The target is a nucleotidyltransferase domain-containing protein.

Target sequence: MYSSHMSRESVDAETEKVLNEFKRRVARIYGPRLKEVILYGSYARGEATEGSDIDLLIVLEGEVVPGREIDRIIDVVTEVNLRYGVLLSVYPISEREYKEINSPLLKAVRREGVRV

Starting antibody Fv, numbered sequentially along each chain: VH: EVQLVESGGGLVQPGGSLRLSCAASGFTSTPELYHWVRQAPGKGLEWVASILVRLGTLSYADSVKGRFTISADTSKNTAYLQMNSLRAEDTAVYYCARIELKMRGGQLVPSLPLEYWGQGTLVTVSS VL: DIQMTQSPSSLSASVGDRVTITCRASQSIRSLLAWYQQKPGKAPKLLIYSGNNLQSGVPSRFSGSRSGTDFTLTISSLQPEDFATYYCQQNSNYTFTFGQGTKVEIK

Folding the sequences together gives this model.
């Protein structure tokens, strides 16, 4: 896999706390199946404003059914949102799709995404 | 059909106790985040307590801390509000409410609204 | 504790009027604000979530906006069924505080 991800140095300290807790909690759910957590969108570009969503891609080994994966993590997402006053927007994707799909979204993620 | 049904309201003397129940049916969504919201006669809405059931995260309004306890039983799809040391100012209709999650395609859209409400149960605290 | 200051407490309006209701949060809540409509004897009904997102089935004459900690509900052309009490609610930091309400009455 080719990486074009930016350094996490572009992410402020409060956002970094959120990302670290989210990754820790999701890694506990998925174990080795969790391949990547990638920040994208305005937070990754350093352009976020108050009220911007925190856009996250979670890359998982094996087949991904989005509704099933969201159901597995939704309590964690909800608690993080409530605890930190943030709006996490989570997109689960398979490792195969991440490597092979050339959608405008995934091109942007590969170009400017920040590995968590 | 999605439904929330409150029960357990009634007349109680000051210093007494009541336990309210909120039975949920027809929900397919998670998380199980229940709220109790009350409304005194002729007054506005006041949030009372919340529970994120599977993680056990609780929150209470200052006006009820130490007197009220929120809990839930996932096997019965029911949330509870134990109300102790009741006062006249606790007189209200008590609503149960629950969040709905929004998805767009395969992506979770952030949202924390109270879309689903029960019809309420009346608690009257009077001598 | 986050306080929500809602204004006005009541207003009188005619069918067809533009109605504006505001809520101010005592501190930042980002966009974590919802608007509800309540008619006498009924449970509240969600209108707007996350500041400006219209709930499914709610007429497009309702809209929400935000400027910093100030949030606005607008009804562009008041209809007879819109005479009700309106509440804002914040849902930040495990608290879910409501504003005091705004009663919209027929003039």

All structures and effects described here are computed, not measured.

## Variant 1

Heavy L55, in CDR-H2, packs against D75 and E79 on a target helix. If L55->W were made, would you expect a stronger or weaker binder?

Prediction: Weaker. The variant cannot be placed on the target with confidence, so its contacts are unknown. Tryptophan may be too bulky here. The starting design remains the current lead.

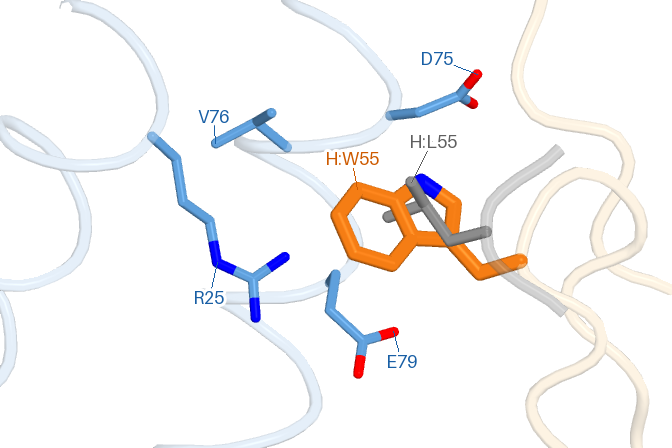
Heavy L55->W near target D75 and E79, with the old side chain gray, the new one orange and target residues blue. Each close-up shows one of several predicted models, with close polar atoms joined by dashes; the text goes by what most predictions agree on, which may be fewer bonds.

## Variant 2

Heavy P31, in CDR-H1, rests on target I74 and T78. For P31->L, in which direction is binding expected to change?

Prediction: Upward; binding improves. Leucine keeps both contacts, and heavy R54 gains a hydrogen bond to the backbone of target D71. A longer, more flexible hydrophobic residue probably fits this helix face better. This variant becomes the current lead.

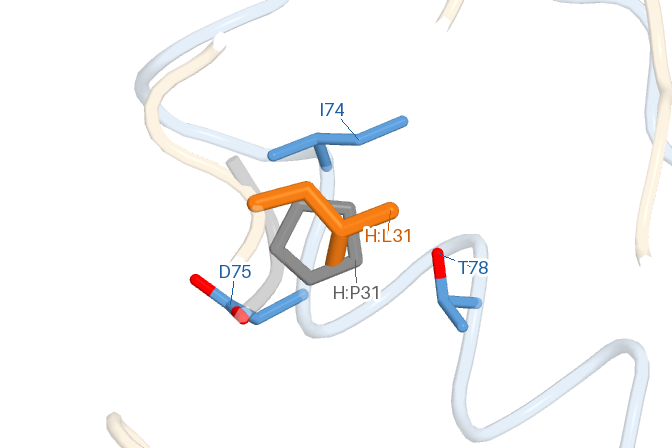
Heavy P31->L beside target I74, D75 and T78.

## Variant 3

Light R30, in CDR-L1, hydrogen bonds to target Y43 and the G85 backbone and packs against V86. Would R30->Y be expected to help or hurt the interaction?

Prediction: Hurt. No reliable binding arrangement emerges. A stiff, neutral ring probably cannot reproduce arginine's reach and multiple hydrogen bonds. The substitution is dropped.

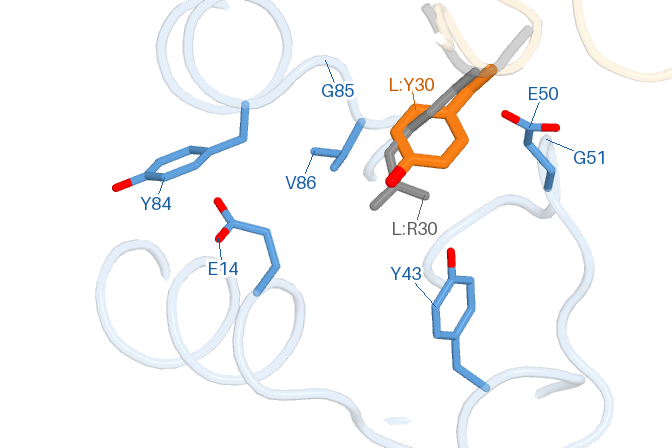
Light R30->Y near target Y43, E50, G85 and V86.

## Variant 4

Heavy L108, in CDR-H3, packs against target I70, I74 and V77, while its backbone hydrogen bonds to strand residues S89 and V90. Is L108->I predicted to impair binding?

Prediction: No; binding is left about intact. Isoleucine retains the hydrophobic contacts, although the hydrogen bonds disappear and heavy P110 loses contact with target S89. Covering the hydrophobic patch may be what matters most. The current lead keeps leucine.

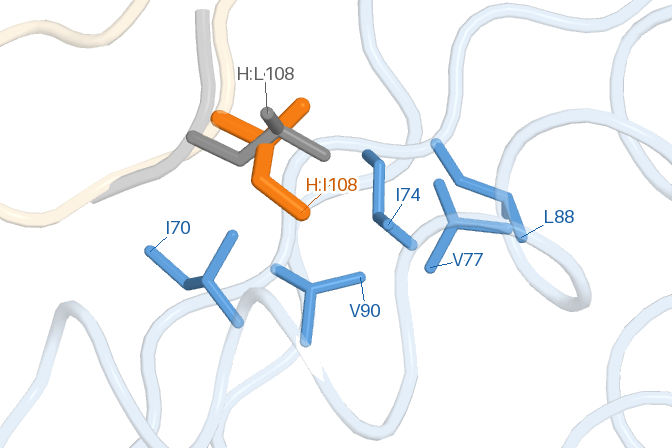
Heavy L108->I among target I70, I74, V77 and V90.

## Variant 5

Heavy L101, also in CDR-H3, touches target I74. Is tighter or looser binding expected after L101->V?

Prediction: Tighter. Valine still touches I74, and its compact shape may let the loop settle more comfortably. The contacts do not explain the gain, since the other changes are losses, including the hydrogen bond from light R30 to target Y43. V101 joins the current lead.

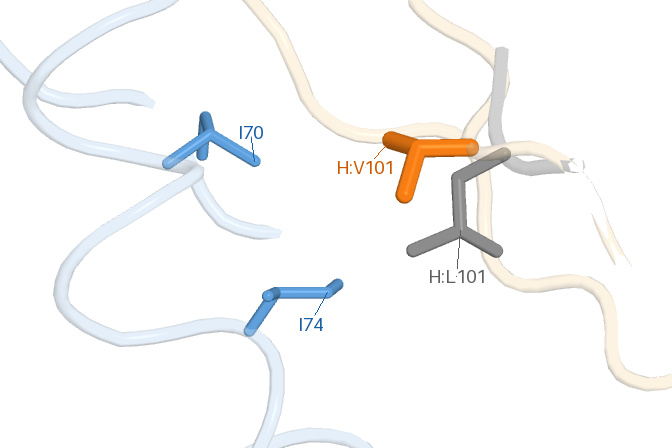
Heavy L101->V next to target I70 and I74.

## Variant 6

Heavy Q107, in CDR-H3, hydrogen bonds to target Y40 and S89 and lies against Y91. With Q107->R, would you predict a stronger or weaker binder?

Prediction: Neither; comparable to before. Arginine keeps the S89 and Y91 contacts and trades the Y40 bond for a salt bridge with target D55, while light R66 stops packing against target E50. Gains and losses may cancel. The current lead is unchanged.

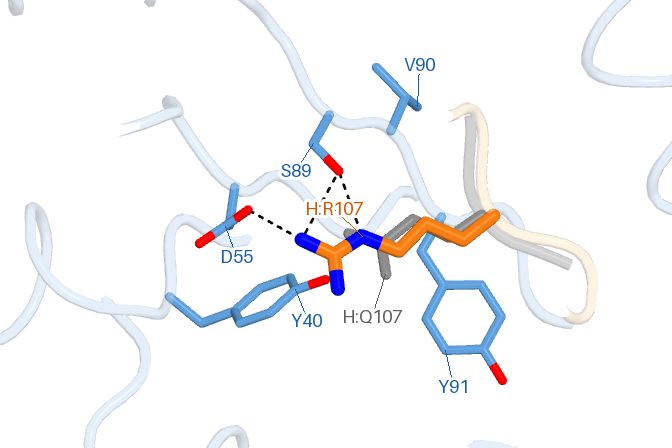
Heavy Q107->R near target Y40, D55, S89 and Y91.

## Variant 7

Heavy R54, in CDR-H2, forms a salt bridge with target D75 and hydrogen bonds to the D71 backbone. Heavy L108 bridges the target's hydrophobic patch and strand. Which way should predicted binding move with R54->T and L108->P together?

Prediction: Sharply downward. Threonine hydrogen bonds to D75 but loses the salt bridge and the D71 bond. Proline touches I70 and I74 but loses V77 and the strand bonds, and heavy L31 comes off target I74. Isoleucine at heavy 108 lost the strand bonds harmlessly, so lost charge, poorer packing or a distorted loop are likelier causes. Blame cannot be divided between the substitutions, and neither is kept.

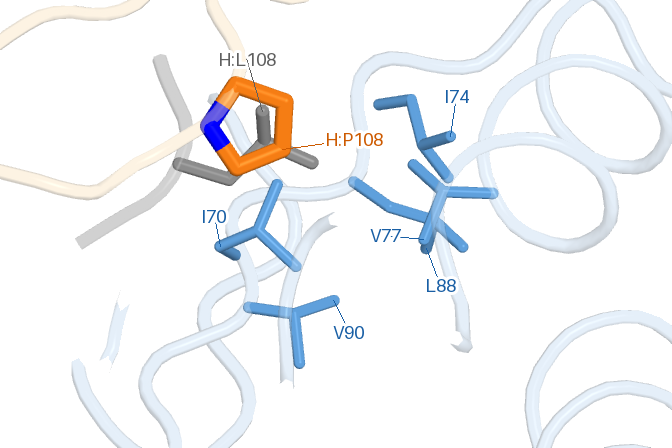
Heavy L108->P beside target I70, I74, V77 and V90.

## Variant 8

Heavy G106, in CDR-H3, only grazes target P66, V90, Y91 and P92. Would you expect G106->R to help or hurt?

Prediction: Neither, really. Arginine packs against P66 and Y91, hydrogen bonds to the P92 backbone and forms a salt bridge with target E97. The cost of ordering and desolvating a long charged side chain may offset these additions. Glycine stays.

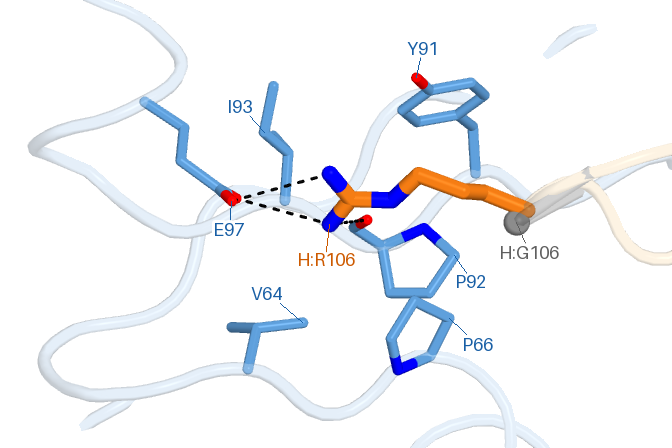
Heavy G106->R near target P66, Y91, P92 and E97.

## Variant 9

In CDR-H3, heavy V109 has no consistent target contact, while heavy P110 packs against target D53, L87, L88 and S89. Are V109->D and P110->L together predicted to impair binding?

Prediction: Yes, binding is impaired. Aspartate lands near the likewise negative target D53, and leucine gives up proline's contacts for target T78. Charge repulsion is a plausible cause, but the shifted packing could contribute. Both substitutions are discarded.

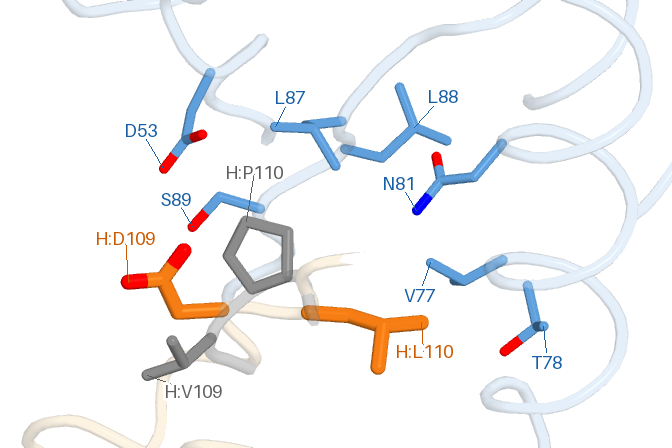
Heavy V109->D and P110->L near target D53, T78, L87 and S89.

## Variant 10

Heavy V101 sits against target I74. Would you predict tighter or looser binding after V101->M?

Prediction: Looser. Methionine still touches I74, but heavy L31 loses contact with target D75. Since valine outperforms both leucine and methionine, longer side chains may crowd this spot. The current lead retains valine.

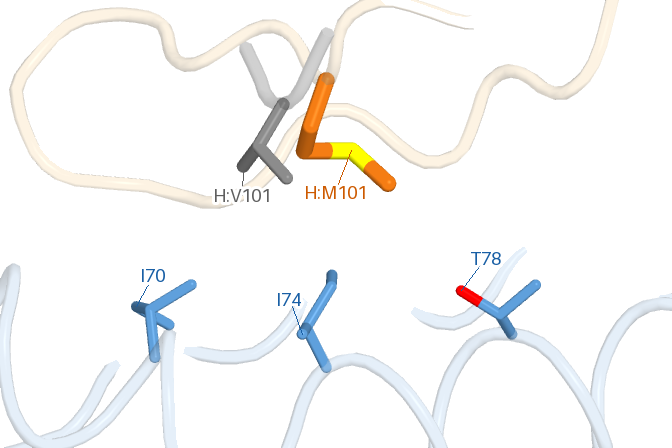
Heavy V101->M beside target I70, I74 and T78.

## Variant 11

Heavy Q107 contacts target Y40, S89 and Y91, and light S92, in CDR-L3, brushes target L82 and G85. If heavy Q107->R and light S92->H were both made, would you expect a stronger or weaker binder?

Prediction: Stronger. Arginine holds S89 and Y91, this time without the D55 salt bridge, and histidine only skims target L82 through G85. Heavy L33 gains packing on target L82, and heavy T57 on target E79. Light R30 leaves target E50 and G85 and hydrogen bonds to T15.

Because Q107->R alone makes little difference, histidine appears to matter, alone or with the arginine, perhaps by adjusting how the Fv sits. Both enter the current lead.

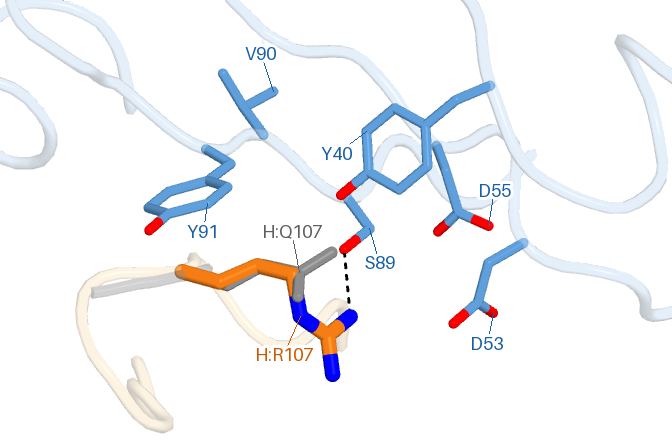
Heavy Q107->R near target Y40, D55, S89 and Y91.

## Variant 12

In CDR-H3, heavy M103 packs against target P66, G67 and I70, and heavy P110 against target D53, L87 and S89. What direction of change would you predict for M103->I with P110->Q?

Prediction: No clear directional change. Isoleucine keeps only I70, glutamine switches to hydrogen bonds with target T78 and N81, and light H92 packs against target Y84. The new contacts may compensate for those lost, so proline does not seem indispensable. Neither substitution is carried forward.

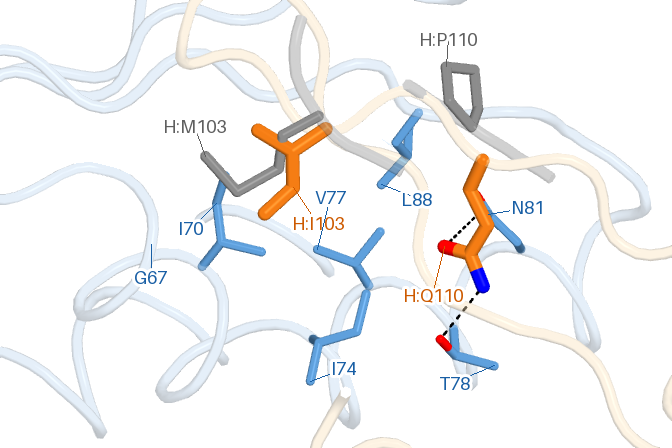
Heavy M103->I and P110->Q near target G67, I70, T78 and N81.

## Variant 13

Light F96, in CDR-L3, packs against target L82. Is F96->W expected to help or hurt?

Prediction: Hurt, and by a lot. Tryptophan still touches L82, but heavy L33 no longer does. Light R30 loses its bond to target T15, and light L32 comes away from target V86. The larger ring probably displaces its neighbours. Phenylalanine stays.

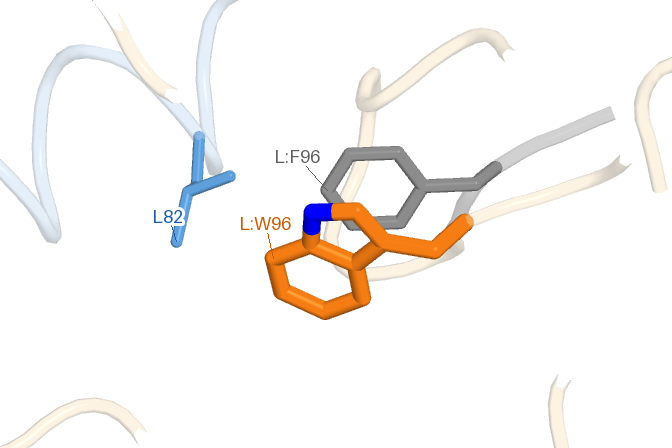
Light F96->W against target L82.

## Variant 14

Heavy S29, in CDR-H1, makes no lasting target contact, and light S31, in CDR-L1, lies just within reach of target E50 and G85. Would you expect heavy S29->D with light S31->N to impair binding?

Prediction: Yes, severely. The complex cannot be modelled with confidence, so contacts offer no explanation. Added negative charge near an acidic surface or altered loop shapes could be responsible. Neither substitution is tested alone, and both are dropped.

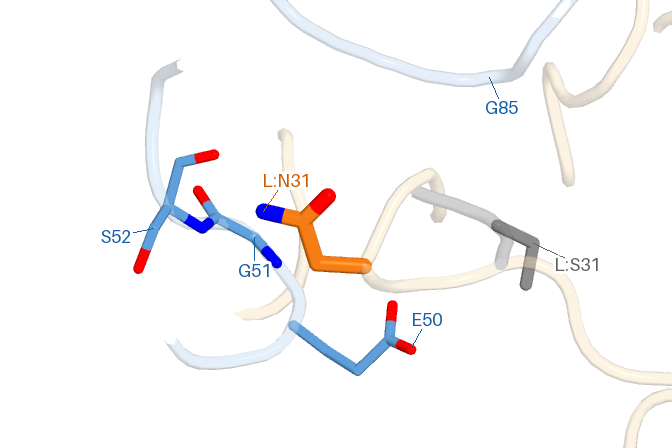
Light S31->N, overlaid on the earlier design's pose, near target E50, G51 and G85.

## What the predictions favor

The best design is variant 11, carrying heavy P31->L, L101->V and Q107->R with light S92->H. It is predicted to bind far better than the starting design, and its interface is modelled with confidence.

Final sequence: VH: EVQLVESGGGLVQPGGSLRLSCAASGFTSTLELYHWVRQAPGKGLEWVASILVRLGTLSYADSVKGRFTISADTSKNTAYLQMNSLRAEDTAVYYCARIEVKMRGGRLVPSLPLEYWGQGTLVTVSS VL: DIQMTQSPSSLSASVGDRVTITCRASQSIRSLLAWYQQKPGKAPKLLIYSGNNLQSGVPSRFSGSRSGTDFTLTISSLQPEDFATYYCQQNHNYTFTFGQGTKVEIK

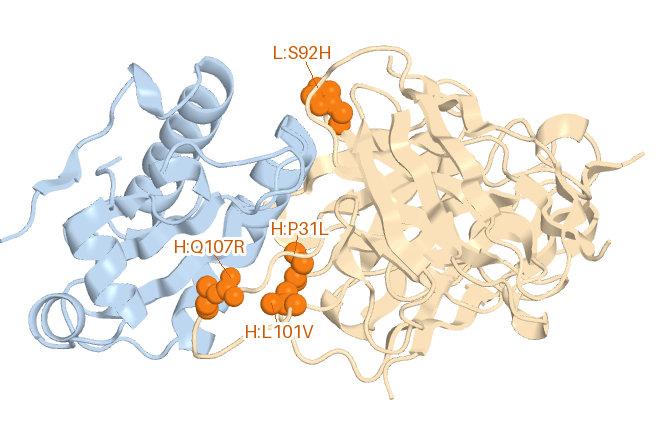
The final complex, with the target pale blue, the binder pale orange and side chains that differ from the start as orange spheres.

The predictions favor closely fitted hydrophobic side chains along the target helix bearing I70, I74, V77 and T78: leucine at heavy 31, compact valine at heavy 101, and leucine or isoleucine at heavy 108. Target L82 is a second anchor, surrounded by heavy L33 and L112 and light Y94 and F96. Histidine at light 92 is favored nearby, at least alongside heavy R107.

Around these patches, the modelled interface pairs arginines with acidic residues: heavy R54 with target D75, light R30 with target D12, and light R66 with target E50. Beside the target strand, heavy 106 accepts glycine or arginine and heavy 107 glutamine or arginine, and a new salt bridge alone brings no predicted gain.

The predictions disfavor tryptophan at heavy 55 or light 96, methionine at heavy 101 and tyrosine at light 30. With less certainty, because these come from paired substitutions, they also argue against removing heavy R54, putting proline at heavy 108, and adding acidic residues, especially near target D53.